The target, a bacterial HTH gntR-type domain-containing protein: MIHFSDSGPIYLQIVEDFKLQLANGTLKSGEKLPSGRDLAIQIKVNPNTVARAYQELERQGITETRRGLGTFIVENKDLVPKLREAMSMKIIDDFLMYMKAAGFSADEIPALITEALRNKSDESQKKVEEN

The starting design, a 66-residue minibinder: SPVARLRASLAYGTHPQRIFLMLQNGPAVFRELQRQHERGEITEEEMRRRLREFAEIYIELLAEPQ

Modelled complex:
């Protein structure tokens, strides 16, 4: 289920949605993707935009085209772990962007993170030191 | 509140599913807080307090094992 935002090119949003589906297990390594035409119909996007998204996925090493058979997620045991790490880094980047936009200084943000981590683990802090 | 609803939505699911929900819904929560502040519905101090709660959700999610 793809929901497009007004920010950024549509084809990149399609690319990111496939990467998220891989990271959350909805798509699996080795799985065949819909044809570009079928996907364009399903998500009501210009076929050329989907073609560009598929080209970008292949350029990033996420998919491969098998002539006469279609487009497939590459079979690579490292792909999903790397995508999950990238998702975690994007969460951090978004967080930093939102805090800066709200007026928190770069010096304030590390302190916020440190205090938030301390609050989360307060009840078990002494037990961590012993165990 | 939008931050509380977001936290509740992350109570279940696998870690990647909860990260996906955060990536999908986090921007909307931030935009709603900004809009409330721009309209004068919340003060800047209240917005910063809610952004701190929002930040805690990010940090907790990232600190969890996969």
């Amino acid at each position: 289920m793809i929901h497009f935002s007004d920010s950024g090119p549509i084809y990149l949003q399609i690319v990111e949605d496939f990467k998220l589906q891989l990271a959350n297990g909805t798509l699996k390594s080795g799985e065949k993707l819909p044809s570009g035409r079928d996907l364009a119909i399903q998500i009501k996007v210009n076929p050329n935009t989907v073609a560009r998204a598929y080209q970008e996925l292949e350029r990033q090493g996420i998919t491969e085209t098998r002539r006469g058979l279609g487009t497939f997620i590459v079979e690579n045991k490292d792909l999903v772990p790397k995508l999950r790490e990238a998702m975690s880094m994007k969460i951090i980047d978004d967080f930093l962007m939102y805090m800066k936009a709200a007026g928190f200084s770069a010096d304030e943000i590390p302190a916020l993170i440190t205090e938030a981590l301390r609050n989360k683990s307060d009840e078990s802090q002494k037990k961590v030191e012993e165990n | 509140s939008p931050v509380a609803r977001l936290r509740a939505s992350l109570a279940y699911g696998t870690h990647p599913q909860r990260i996906f929900l955060m990536l999908q819904n986090g921007p909307a929560v931030f935009r709603e807080l900004q809009r409330q502040h721009e309209r004068g519905e919340i003060t800047e101090e209240e917005m910063r307090r809610r952004l701190r709660e929002f930040a805690e959700i990010y940090i907790e999610l990232l600190a969890e094992p996969q």

The site drew on two parts of the target's sequence. One was the N-terminal loop and the helix after it, where polar residues such as S5, Q13, E16 and D17 mixed with L12 and L20. The other was a more hydrophobic, mostly helical region that included I91, F95, Y98, A101 and A102. All structures and changes in binding were computed predictions, and none was checked by experiment. Each variant was built on the running best and compared with it, beginning with the starting design.

The first variant was F20→L/Y58→W, in the binder's second and third helices respectively. Neither old residue had assignable contacts, because the starting design could not be placed reliably on the target. The pair ranked lower. Its placement was also uncertain, leaving no structural explanation.

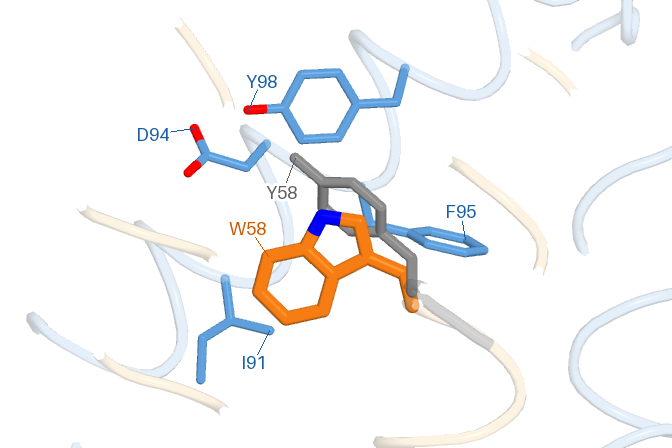
Binder Y58→W near target I91, D94, F95 and Y98, with the old binder laid onto the new pose, the old side chain gray, the new one orange and target residues blue. These views use one predicted model apiece and draw its polar contacts as dashes; the text follows the consensus of the predictions, so the two can differ.

P16→K replaced a proline in the binder's second helix, again with no known partners. This too ranked lower than the starting design. Lysine usually suits a helix better than proline does, but without a trustworthy pose the result remained unexplained.

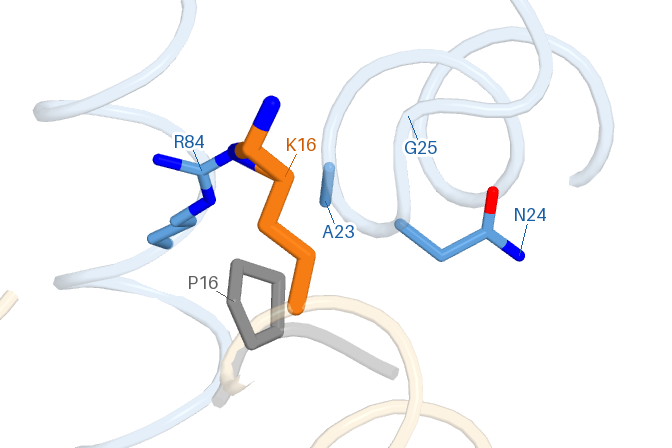
Binder P16→K with target A23, N24, G25 and R84.

F54→L/Y58→W changed two aromatic residues in the third helix, neither of which had defined contacts. The variant ranked higher and became the running best. The binder now had a credible pose, with L54 against target Y98 and W58 across target I91, F95 and Y98. A broad indole ring plausibly suited this hydrophobic patch, and the smaller leucine may have made room for it. Since W58 had also appeared in a lower-ranking pair, the credit belonged to the combination.

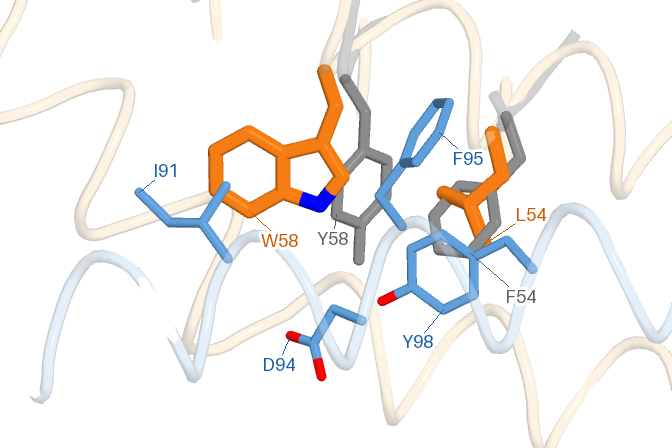
Binder F54→L/Y58→W with target I91, D94, F95 and Y98, the old binder superimposed on the new pose.

Next came F20→L alone, removing a ring that lay against target D17 and L20. The ranking was essentially unchanged, and the running best kept its phenylalanine. The leucine touched target E16 and D17, while binder P16 reached target L20 and binder Q17 and Q24 gained hydrogen bonds to the target's N-terminal loop. In this setting, the gains and losses apparently balanced.

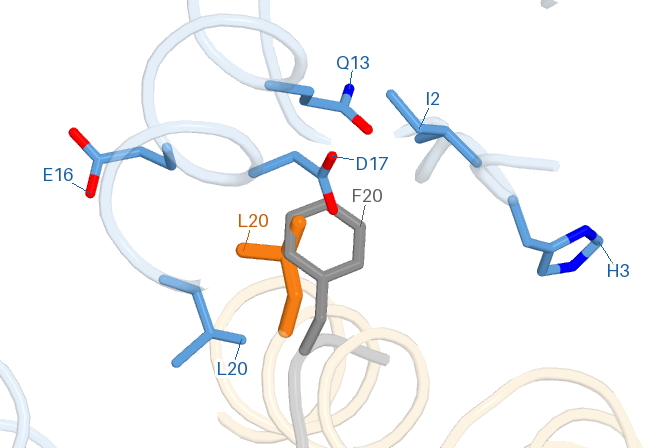
Binder F20→L among target I2, H3, Q13, E16, D17 and L20.

P27→L altered a second-helix proline that only grazed target D94 and Y98. It ranked lower. The leucine made a backbone hydrogen bond to target Y98, so the contacts did not account for the drop. The proline may have helped set the local shape of the helix.

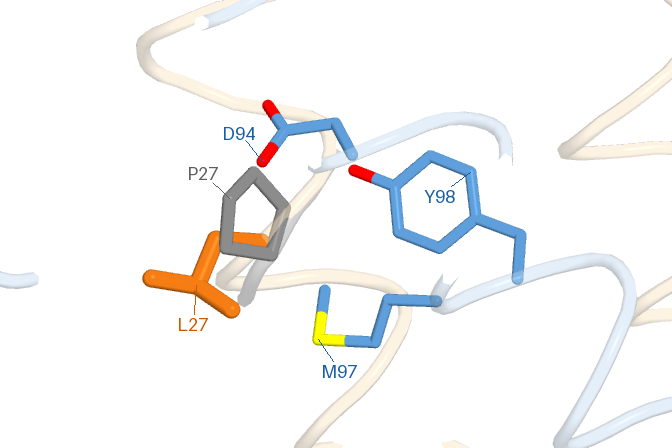
Binder P27→L beside target D94, M97 and Y98.

A turn further along, F30→W enlarged a ring that rested on target M97, Y98 and A101. The result was a lower rank. Tryptophan met the same residues, which suggested that the extra bulk found nothing more to cover and fitted less comfortably.

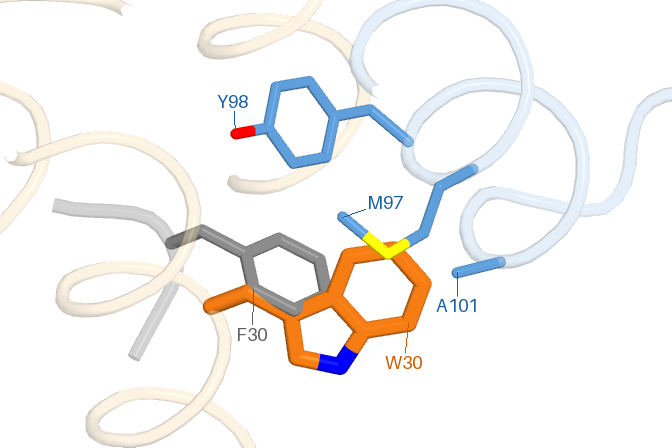
Binder F30→W against target M97, Y98 and A101.

Q24→F replaced a second-helix glutamine that had only faint contact with target S5 and Q13. This ranked higher and was carried forward. The phenylalanine lay against target Q13 and E16, and binder Q17 gained a hydrogen bond to the backbone of target M1, although binder F20 and L23 lost touch with target L20 and I91 respectively. Glutamine and glutamate have nonpolar methylene groups beneath their polar tips, and these probably gave the ring a useful surface.

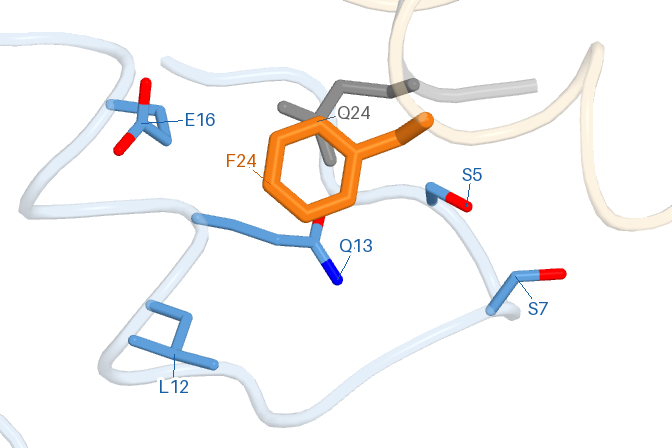
Binder Q24→F with target S5, S7, L12, Q13 and E16.

P16→R/L51→A involved both parts of the site. The proline had brushed target L20 and N24, while the third-helix leucine sat against target A101 and A102. Ranking higher, the pair became the running best. R16 formed a salt bridge with target D17 and lay along target L20 and Q21. A51 kept the leucine's partners, though binder A55 lost contact with target Y98. Charge pairing and an easier fit against the target's alanines were both plausible reasons, but neither substitution was tested alone.

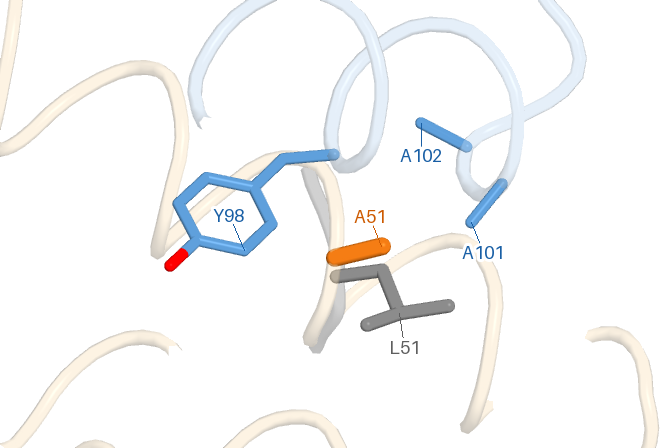
Binder L51→A next to target Y98, A101 and A102.

In Q17→V/A55→M, the outgoing glutamine had touched target H3 and hydrogen-bonded to the backbone of target M1, and the alanine had nestled against target F95 and M99. The variant ranked far lower. V17 still met target H3 but lost the hydrogen bond, and M55 touched target M99 and L112. Among other shifts, binder R48 gained a hydrogen bond to target G103, while binder G26 lost its own to target Y98. Methionine may have wedged the helices apart, although the valine could also have been responsible.

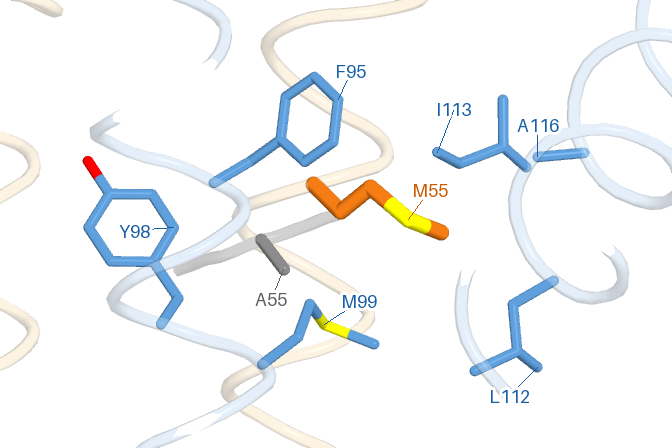
Binder A55→M among target F95, Y98, M99, L112, I113 and A116.

I59→L exchanged isomers at a third-helix position touching target F95 and A116. It ranked about level with the running best and was not kept. Leucine retained both partners, and binder L62 picked up target I91. The position seemed to tolerate either branching pattern.

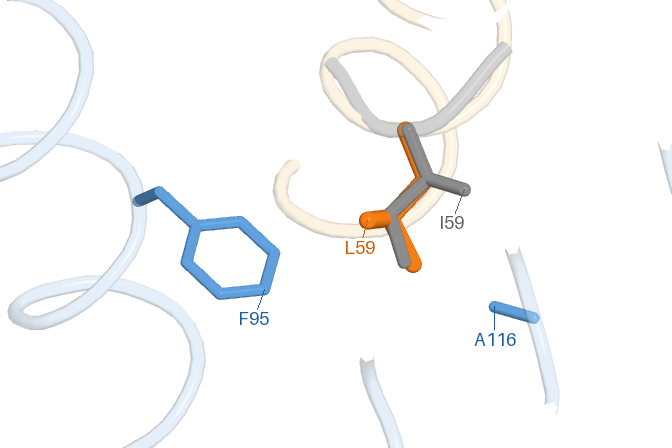
Binder I59→L with target F95 and A116.

L21→G/A51→F removed a side chain that leaned on target H3 and enlarged one facing target A101 and A102. The combination ranked lower. G21 had no lasting contact with the target, and F51 reached no new partners. Lost packing, glycine's tendency to loosen a helix and crowding by the new ring could each have contributed.

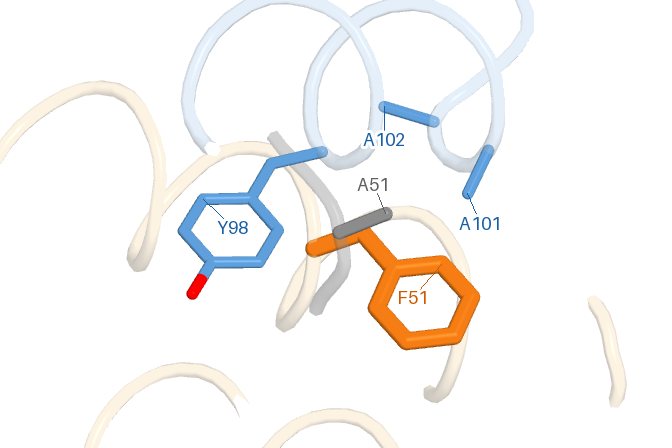
Binder A51→F beside target Y98, A101 and A102.

F20→L then returned, in a binder that now carried R16, F24 and A51. Here the phenylalanine had contacted target I2, Q13, E16 and D17. This time the substitution ranked higher and joined the running best. The leucine settled against target E16, D17 and L20, and binder N25 gained a hydrogen bond to target S7, while binder Q17 and F24 gave up packing with target H3 and S5 respectively. With larger neighbours a helical turn away on each side, the smaller residue may have fitted better, which would explain why it had been neutral earlier.

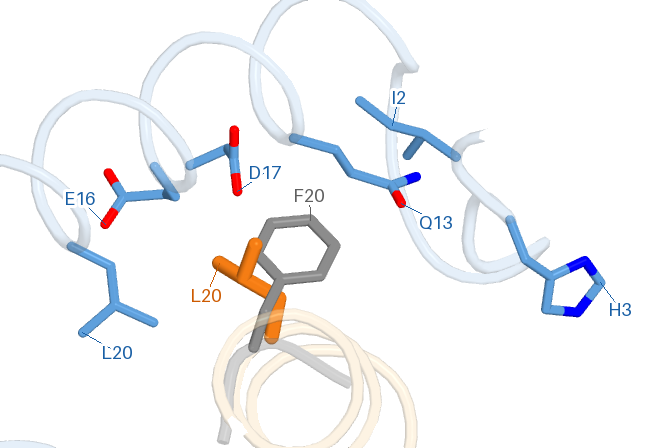
Binder F20→L surrounded by target I2, H3, Q13, E16, D17 and L20.

R48→W changed a third-helix arginine that lay against target A102. The design ranked lower. Tryptophan also touched only target A102, so it probably traded a flexible, well-solvated side chain for a large ring with little to bury it.

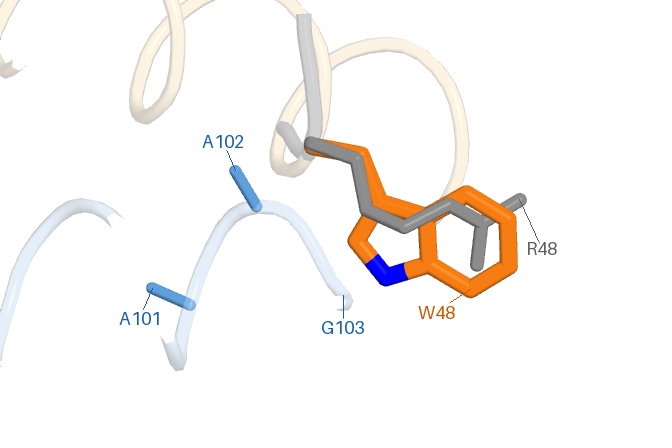
Binder R48→W near target A101, A102 and G103.

A28→T/W58→V replaced an alanine that skimmed target S7 and the tryptophan spanning target I91, F95 and Y98. A lower rank followed. T28 made firmer contact with target S7, but V58 reached only target F95 and Y98. Although binder L23 now touched target I91, the smaller hydrophobic surface at position 58 was a likely cost. The threonine's share could not be separated out.

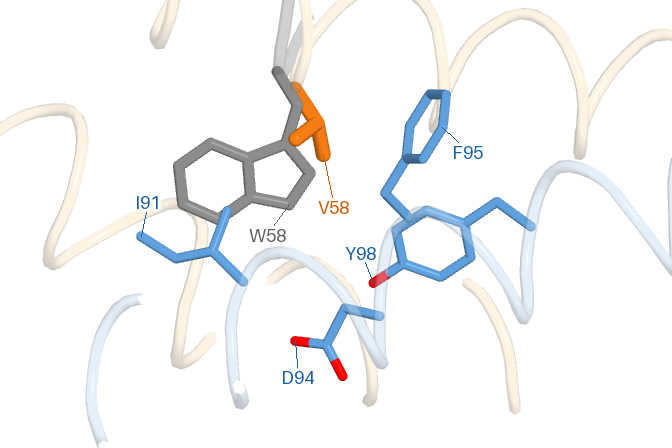
Binder W58→V with target I91, D94, F95 and Y98.

L20→A/R48→K shortened the binder leucine resting on target E16, D17 and L20, and swapped the basic residue beside target A102. This pair ranked far lower. K48 preserved both the charge and the contact, and binder L23 gained target I91, but A20 scarcely reached target L20. The gap left by the leucine seemed the likelier cause, though no variant isolated it.

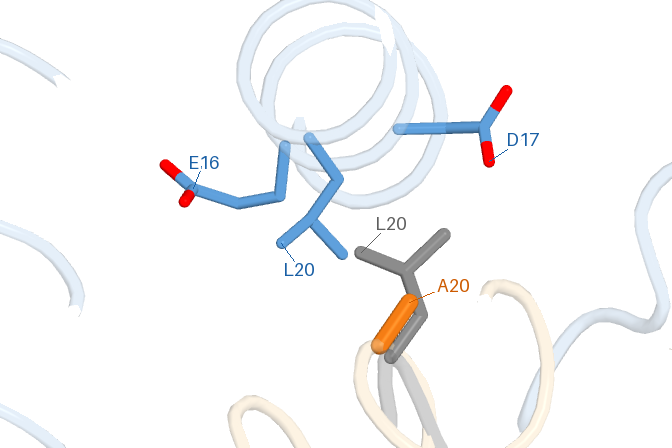
Binder L20→A facing target E16, D17 and L20.

L54→K/A63→I altered two third-helix residues, which had touched target Y98 and K120 respectively. It ranked far lower than the running best. The binder could no longer be positioned with confidence, so no new contacts could be read. Burying a lysine's charge in the hydrophobic patch would be costly, but the bulkier isoleucine might also have interfered.

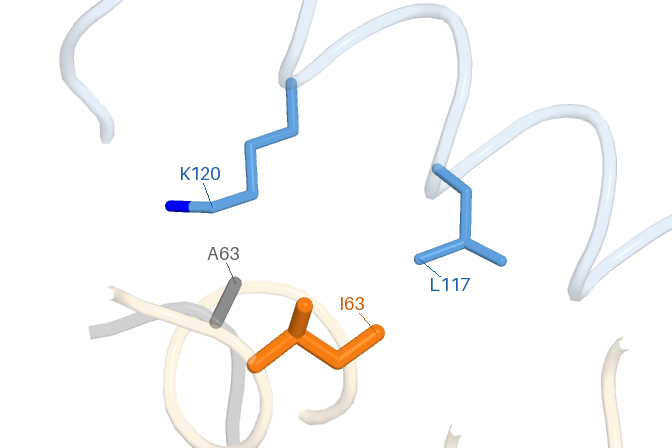
Binder A63→I with target L117 and K120.

L21→F put a ring where leucine had contacted target H3 and S5. The variant ranked lower. Phenylalanine kept both partners and added target F4, so the contacts alone did not explain the result. Perhaps the target's loop accommodated leucine more easily than a rigid ring.

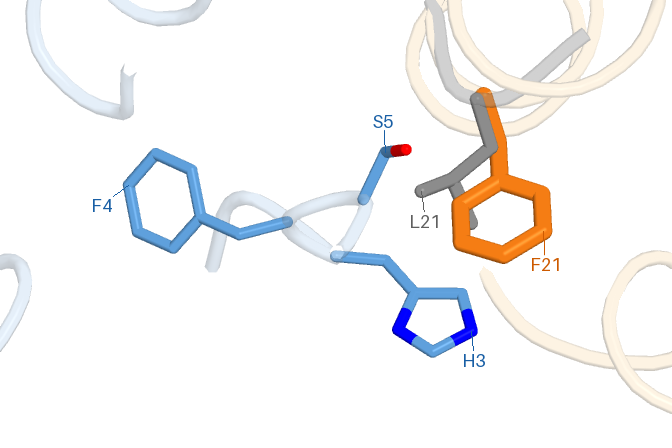
Binder L21→F alongside target H3, F4 and S5.

The best design overall carried P16→R/F20→L/Q24→F/L51→A/F54→L/Y58→W. It ranked far higher than the start and had a confidently predicted interface.

Its sequence: SPVARLRASLAYGTHRQRILLMLFNGPAVFRELQRQHERGEITEEEMRRRARELAEIWIELLAEPQ

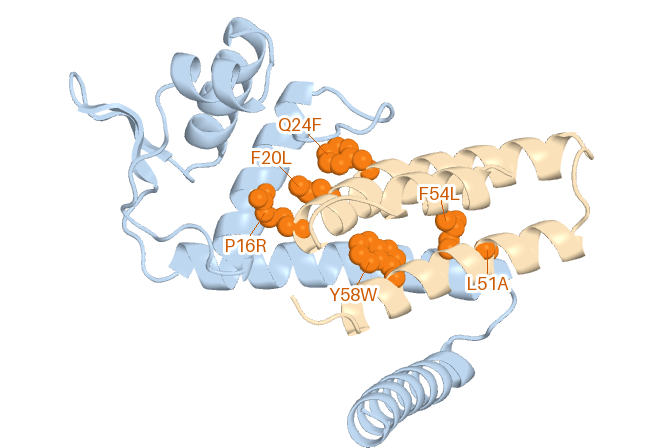
The whole final complex, with the target pale blue, the binder pale orange and the side chains that differ from the start as orange spheres.

Against the target's hydrophobic region, the predictions favored nonpolar side chains of well-matched size. Binder W58 and L54 together covered the patch formed by target I91, F95 and Y98. Phenylalanine was preferred to tryptophan at binder position 30, and either isoleucine or leucine served at 59. Alanine at 51 and 55 appeared to suit the close approach of the helices, and the backbone of binder G26 hydrogen-bonded to target Y98.

Against the target's N-terminal region, they favored packing mixed with polar contacts: arginine at binder position 16 opposite target D17, phenylalanine at 24 over target Q13 and E16, and, with those in place, leucine at 20. Binder L21 and N25 engaged the target's loop, the latter through hydrogen bonds to target S5 and S7.

The predictions argued against larger aromatics at binder positions 21, 30 and 48, and against leucine in place of P27. With less certainty, because the evidence came from paired substitutions, they also disfavored a charge at 54, bulk at 51 or 55, valine at 17, and small residues at 20, 21 or 58.